The target is a bacterial AhpD-family alkylhydroperoxidase core domain protein: MVGVRHFQYSRLKELSNHHEGAFHAFVDFDQKSMKDGAISAKDKELIAVASAHTTGCPYCIDVHTKGAKQQGATKEEVAEAIFVATALKAGSAIAHSVNALNAYDE

The starting binder is a nanobody, numbered sequentially along its chain: QVQLVESGGGSVQAGGSLRLSCVASGDTDSINAMGWFRQAPGKEREGVAALMIWINFKYYADSVKGRFTVSLDNAKNTVYLQMNSLKPEDTALYYCAASLLEWPPLFNEKSYDYWGQGTQVTVSA

A model of the two together, with the target as the first chain:
Amino acid sequence: MVGVRHFQYSRLKELSNHHEGAFHAFVDFDQKSMKDGAISAKDKELIAVASAHTTGCPYCIDVHTKGAKQQGATKEEVAEAIFVATALKAGSAIAHSVNALNAYDE
Amino acid sequence: QVQLVESGGGSVQAGGSLRLSCVASGDTDSINAMGWFRQAPGKEREGVAALMIWINFKYYADSVKGRFTVSLDNAKNTVYLQMNSLKPEDTALYYCAASLLEWPPLFNEKSYDYWGQGTQVTVSA
């Protein structure tokens, strides 16, 4: 995971060059979604950290952890966001057991 | 280790134009985004226009969209703010700012690591 930003940004620039309109539309959407609003910018970054852990995106984790720190989030707050994501991912597996048990009994 | 110097401010009549310049020096290769902010007397500082340099993405406040243009001259390490159709409401102290983050929230002041001293823009009716 170390060094992912240095390597990946040159390839993201290449993607942007192949369809600048679509890439810029995504960046614009992202800017509007993440700005301070009913939920503070700090809390949005912590939500993004948790969401990135559930989607498994290491680039998103890097971006939003740095964003959270810059918005004043402590390492403890970041860790709690991670454990919320952990609980939901683990809980998903347990919740799916209903499907397995139903199938077994059919 | 980045210094930013704004210039190009002044007084103009409503409907006029000005171009602000921000010259960056020092470790300019580390800069990934540049922003223009403004502060009118008695108001909070607000984002006006910004540029994510590495993807040439330009972002504008709704109040200036279509009137202001941000651009970069890499050879001169200079970012510009072209301000057209100026209104009295555009009167403010304008600041240039630089971010080391590749994907900053562009209008969040906390995203910017370096700031210029500001240049005054005054638009009379």

The site is almost entirely helical. Binder CDR2 residues Met52, Trp54, Ile55 and Phe57 cover a patch formed by target Tyr9, Leu12, Lys13, Phe23, His24, Val27 and Asp28. CDR3 adds further packing and hydrogen bonds to target Asp30, Gln31, Gln70 and Gln71.

All structures and effects are computed rather than measured, with each effect resting on how a structure prediction model scores the interface. Each mutant is built from and compared with the reference, the best design up to that point.

## Mutant 1: positions 105 and 106

Asparagine in place of Pro105, together with arginine in place of Leu106, is expected to reduce affinity greatly. In the reference, Pro105 only grazes target Gln31 and Glu45, while Leu106 packs against Gln31 and hydrogen-bonds to it through the backbone. The mutant cannot be placed reliably on the target, and the two effects cannot be separated.

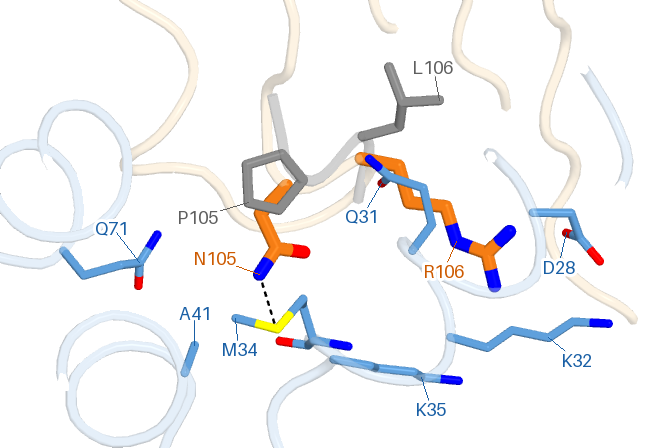
Asn105 and Arg106 near target Gln31, Lys32 and Met34, with old side chains gray, new ones orange and target residues blue. Dashes in these pictures mark polar contacts in a single prediction; the discussion ignores those that don't recur across predictions.

## Mutant 2: positions 57 and 111

Predicted affinity is lower with leucine in place of Phe57 and isoleucine in place of Ser111. The Phe57 ring lies across target His24, Val27 and Asp28, whereas Ser111 hardly reaches target Gln70. Leucine may cover the ring's patch poorly, but no dependable binding mode emerges to confirm this.

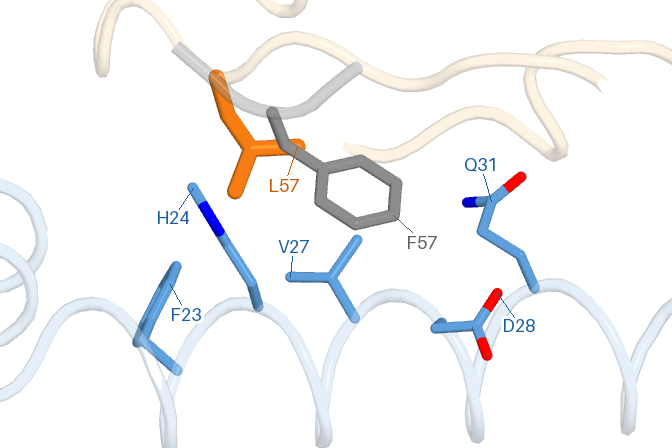
Leucine in place of Phe57, with target His24, Val27 and Asp28.

## Mutant 3: positions 57 and 108

Valine in place of Phe57, with phenylalanine in place of Asn108, is predicted to be damaging. The modelled complex is again uncertain. Valine offers much less packing surface, and phenylalanine cannot reproduce the hydrogen bond from Asn108 to target Gln71; either could matter.

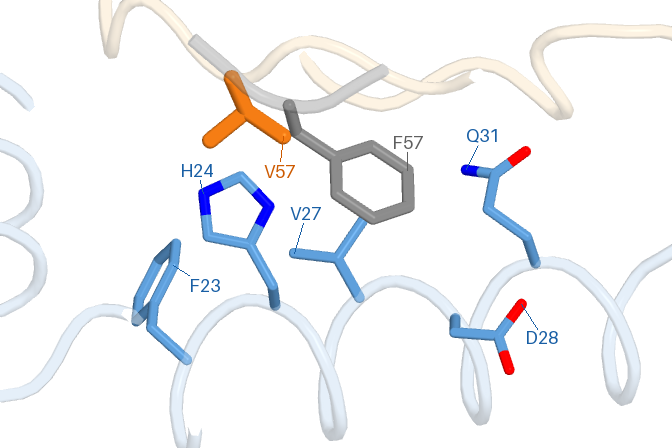
Valine in place of Phe57, with target Phe23, His24 and Val27.

## Mutant 4: positions 55 and 102

With leucine in place of Ile55 and tryptophan in place of Glu102, predicted binding is essentially unchanged. Leu55 keeps target Phe23 but leaves His24 and Val27 for Lys13, which binder Trp54 releases. Trp102 trades a salt bridge to target Arg5 for packing on Phe7, Leu12 and Val63, while retaining Tyr9. Gains and losses may cancel, and the reference stands.

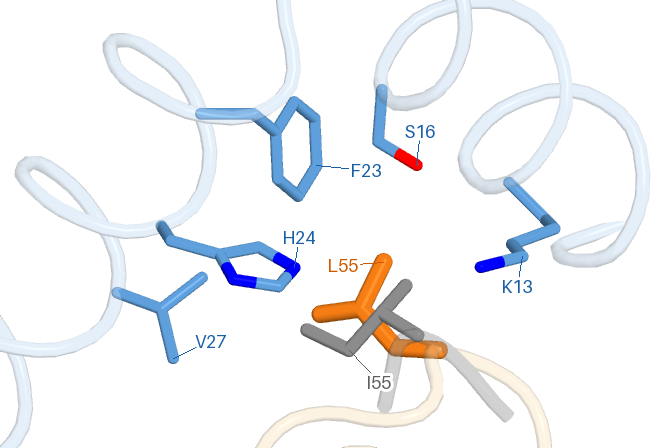
Leucine in place of Ile55, with target Lys13, Phe23 and Val27.

## Mutant 5: position 106

Phenylalanine in place of Leu106 sharply lowers predicted affinity, and no convincing complex is obtained. This substitution alone accounts for the loss. Since both residues are hydrophobic, the space beside target Gln31 probably selects for size and shape.

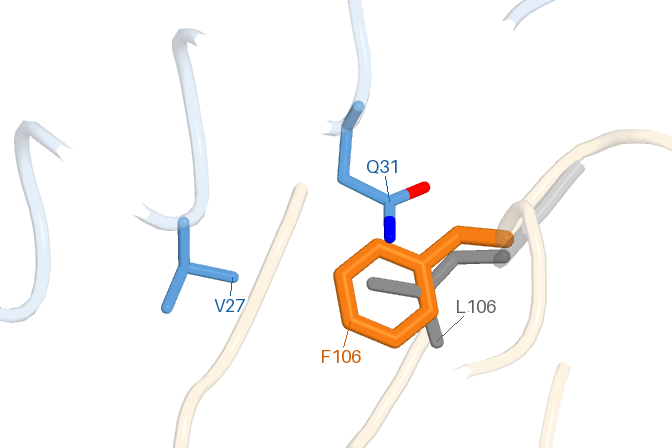
Phenylalanine in place of Leu106, with target Val27 and Gln31.

## Mutant 6: position 105

Histidine in place of Pro105 is expected to enhance affinity. Where proline made only glancing contact, His105 packs against target Met34, Ala41 and Glu45, and hydrogen-bonds to Glu45 and the Met34 backbone. Imidazole combines a flat face with polar nitrogens, which plausibly suits this mixed surface. Binder Lys110 and Ser111 also gain contacts with target Gln71 and Gln70, respectively. This mutant becomes the reference.

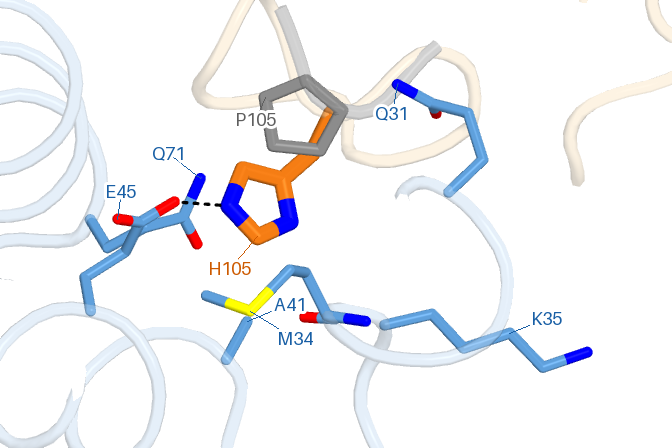
Histidine in place of Pro105, with target Met34, Ala41 and Glu45.

## Mutant 7: positions 55 and 56

The mutant with valine in place of Ile55 and isoleucine in place of Asn56 is inferior by the score. The shorter Val55 retains target Phe23 but loses Val27 and the backbone hydrogen bond to His24. Position 56 stays peripheral, and binder Trp54 lets go of target Lys13. Looser CDR2 packing may outweigh new CDR3 contacts with target Lys66.

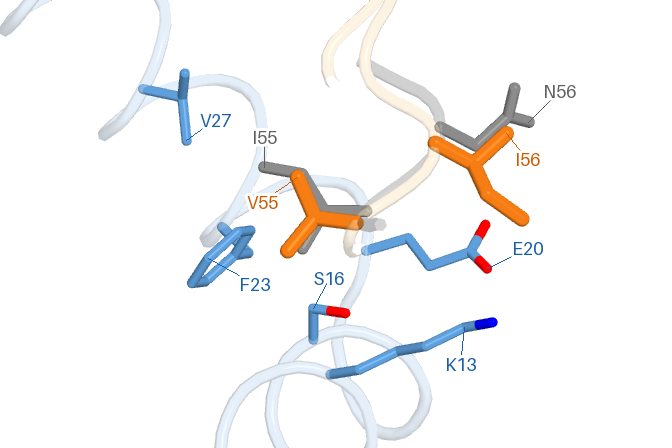
Val55 and Ile56, with target Lys13, Phe23 and Val27.

## Mutant 8: positions 56 and 59

Aspartate in place of Asn56, with glycine in place of Tyr59, is predicted to be tolerated, without displacing the reference. Asp56 remains at the rim, and glycine gives up the tyrosine's packing on target Gln31. CDR2 also loses bonds to target Lys13 and His24, while CDR3 picks up Lys66. Tyr59 thus appears dispensable in this combination.

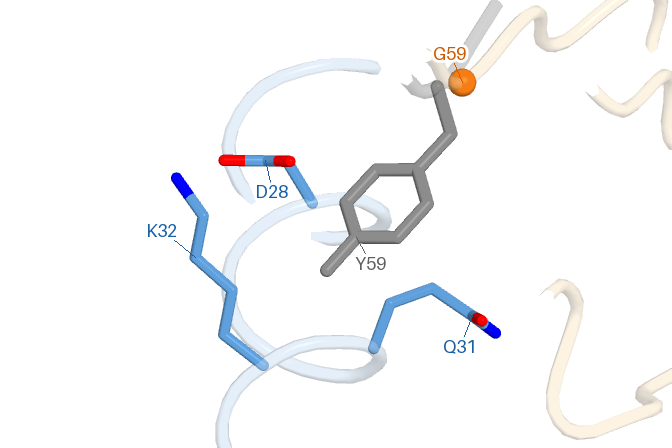
Glycine in place of Tyr59, with target Asp28, Gln31 and Lys32.

## Mutant 9: positions 56 and 106

Predicted binding is severely reduced by serine in place of Asn56 and arginine in place of Leu106. No reliable docked arrangement is found. Asn56 scarcely meets the target, so suspicion falls on replacing leucine with a long, charged side chain beside target Gln31, as in mutant 1. Neither mutant isolates that substitution.

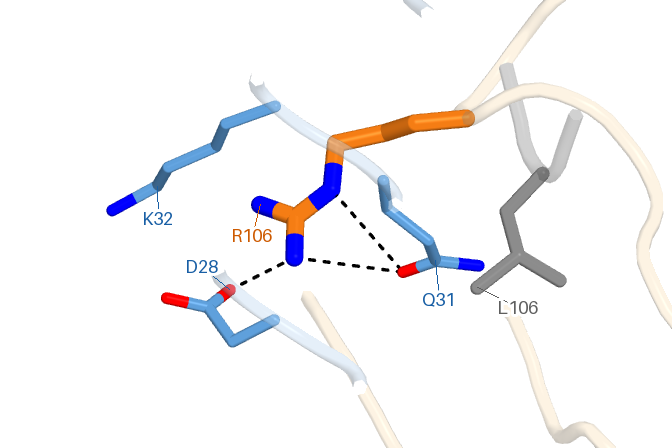
Arginine in place of Leu106, with target Asp28, Gln31 and Lys32.

## Mutant 10: positions 104 and 108

Valine in place of Pro104, combined with serine in place of Asn108, is predicted to be advantageous. Val104 preserves the backbone hydrogen bond to target Gln31, and Ser108 preserves the bond to Gln71. Binder Trp103 adds packing on target Asp30, and His105 on Gln71, while Lys110 loses its bond to Gln70. The loop may settle better without proline or with a smaller residue at 108. Both substitutions enter the reference.

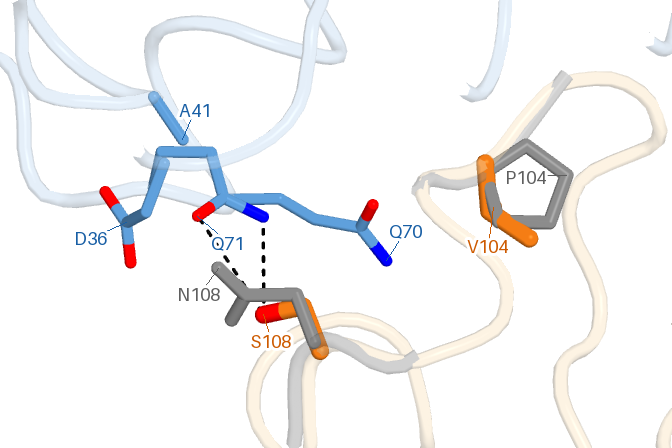
Val104 and Ser108, with target Ala41, Gln70 and Gln71.

## Mutant 11: positions 101 and 103

Predicted affinity is higher with aspartate in place of Leu101 and tyrosine in place of Trp103. Asp101 exchanges packing on target Lys66 for a hydrogen bond to Gln70. Trp103 contacts target Phe23, Phe26, Val27, Asp30 and Val63; Tyr103 keeps Val63 but otherwise lies against Glu45, His64 and Gly67. It hydrogen-bonds to Glu45 and, through its backbone, to Gln70, which binder Ser111 now also packs against. Better pairing of polar groups probably helps, although the credit cannot be divided. The pair is carried forward.

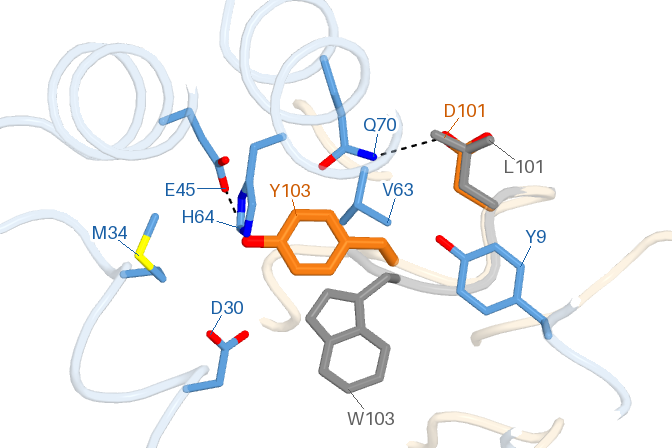
Tyr103 and Asp101, with target Glu45, Val63, His64 and Gln70.

## Mutant 12: position 104

Tyrosine in place of Val104 is expected to reduce affinity. The backbone hydrogen bond to target Gln31 survives, but the ring finds no steady partner. Binder Ile55 loses packing on target Val27, and Ser111 on Gln70, while Trp54 gains Phe23. These scattered shifts do not clearly explain the result.

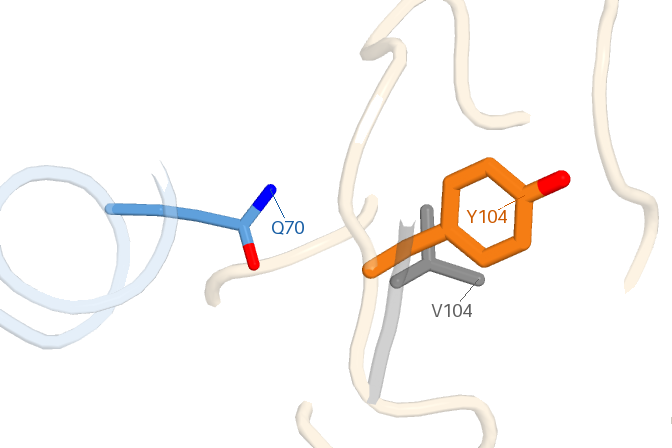
Tyrosine in place of Val104, with target Gln70.

## Mutant 13: positions 106 and 108

Isoleucine in place of Leu106, with threonine in place of Ser108, gives much lower predicted affinity. Ile106 still engages target Gln31, but Thr108 loses the hydrogen bond to Gln71, as does binder Ser111. Binder Met52 and Tyr59 lose their packing too. Both new side chains branch next to the backbone, which may strain the loop.

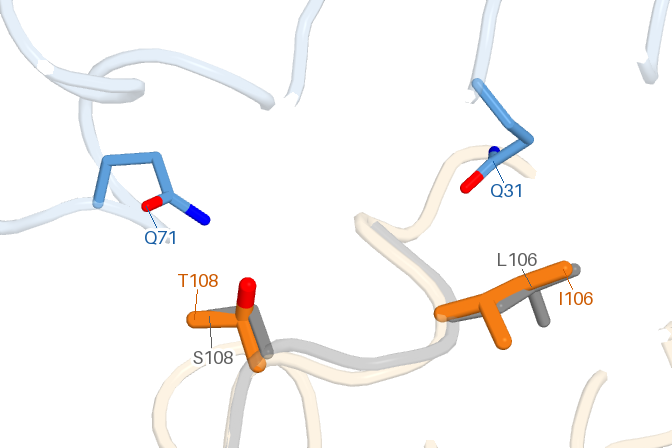
Ile106 and Thr108, with target Gln31 and Gln71.

## Mutant 14: positions 57 and 108

Tyrosine in place of Phe57 and arginine in place of Ser108 are together predicted to be highly damaging. Tyr57 keeps the old packing, reaches target Gln31 and hydrogen-bonds to Asp28. Arg108 abandons target Gln71 for the Met34 backbone and a salt bridge with Glu45. Binder Tyr103 loses Glu45 and shifts toward Val27 and Asp30, while Met52 loses Val27. Competition for Glu45 is a possible cause: attractive new bonds can displace existing ones.

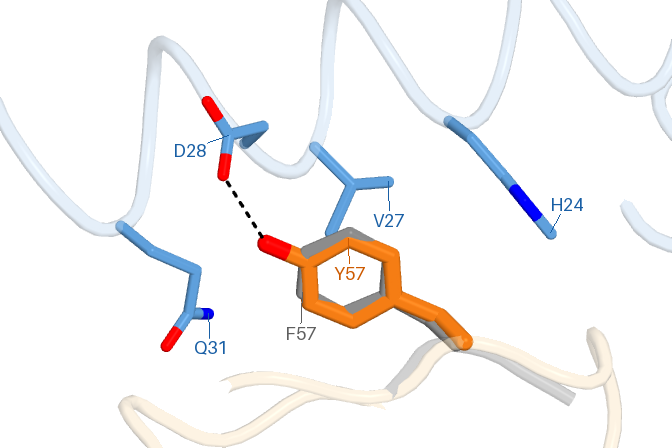
Tyrosine in place of Phe57, with target His24, Val27, Asp28 and Gln31.

## Mutant 15: position 56

Tyrosine in place of Asn56 leaves predicted binding about the same, and the reference is retained. Like asparagine, it only brushes target Glu20 and His24, now with Lys13 as well. This position seems too peripheral for a ring to help.

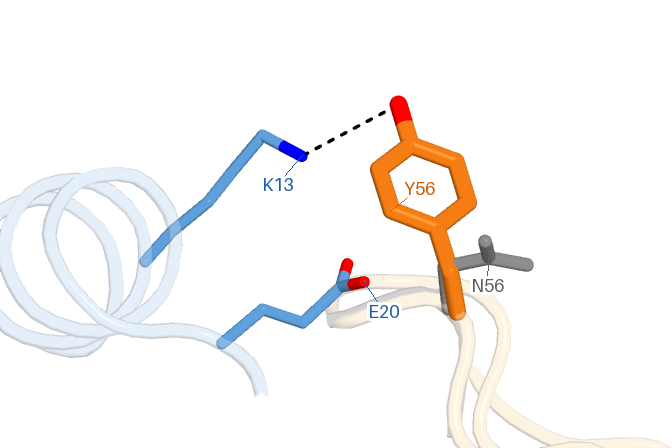
Tyrosine in place of Asn56, with target Lys13 and Glu20.

## Mutant 16: positions 56 and 102

Glutamine in place of Asn56 and tyrosine in place of Glu102 are predicted to be neutral together and are not adopted. Gln56 stays at the edge near target Glu20 and His24. Tyr102 packs on target Tyr9 just as glutamate does, suggesting that charge matters little here.

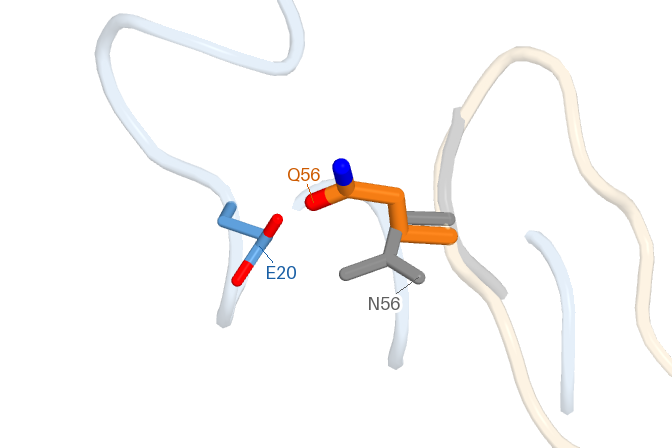
Glutamine in place of Asn56, with target Glu20.

## The resulting design

The best design is mutant 11: QVQLVESGGGSVQAGGSLRLSCVASGDTDSINAMGWFRQAPGKEREGVAALMIWINFKYYADSVKGRFTVSLDNAKNTVYLQMNSLKPEDTALYYCAASLDEYVHLFSEKSYDYWGQGTQVTVSA

It carries Asp101, Tyr103, Val104, His105 and Ser108, all in CDR3. It is far superior to the starting binder by the score, although the predicted interface is only moderately confident.

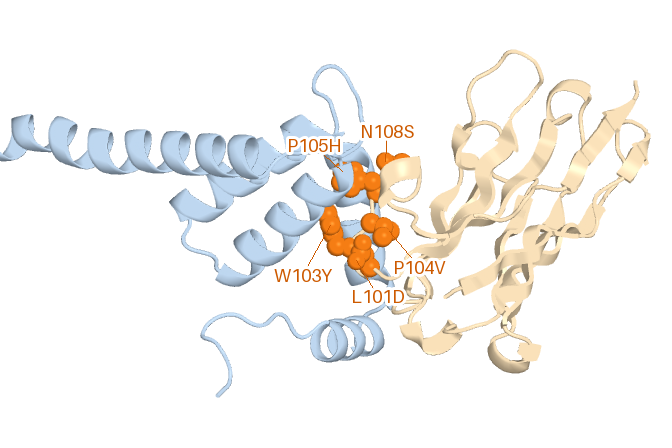
The final complex, with the target pale blue, the binder pale orange and side chains that differ from the start as orange spheres.

The predictions favor a hydrophobic CDR2, with Met52, Trp54, Ile55 and Phe57 covering the target surface around Tyr9, Leu12, Phe23 and Val27. In CDR3 they favor hydrogen-bonding rings, Tyr103 and His105, at target Glu45, and short polar residues, Asp101, Ser108 and Ser111, at target Gln70 and Gln71. The evidence for His105 is the most direct, because it is tested alone. Binder Val104 and Leu106 hold target Gln31 through backbone bonds, with the leucine adding packing, while binder positions 56 and 102 appear permissive.

The predictions argue against replacing Leu106, since every mutant that does so fares far worse, and against tyrosine at 104. Replacing Phe57, shortening Ile55, or putting a bulky or branched residue at 108 also looks unfavorable, though these changes are seen only in paired substitutions.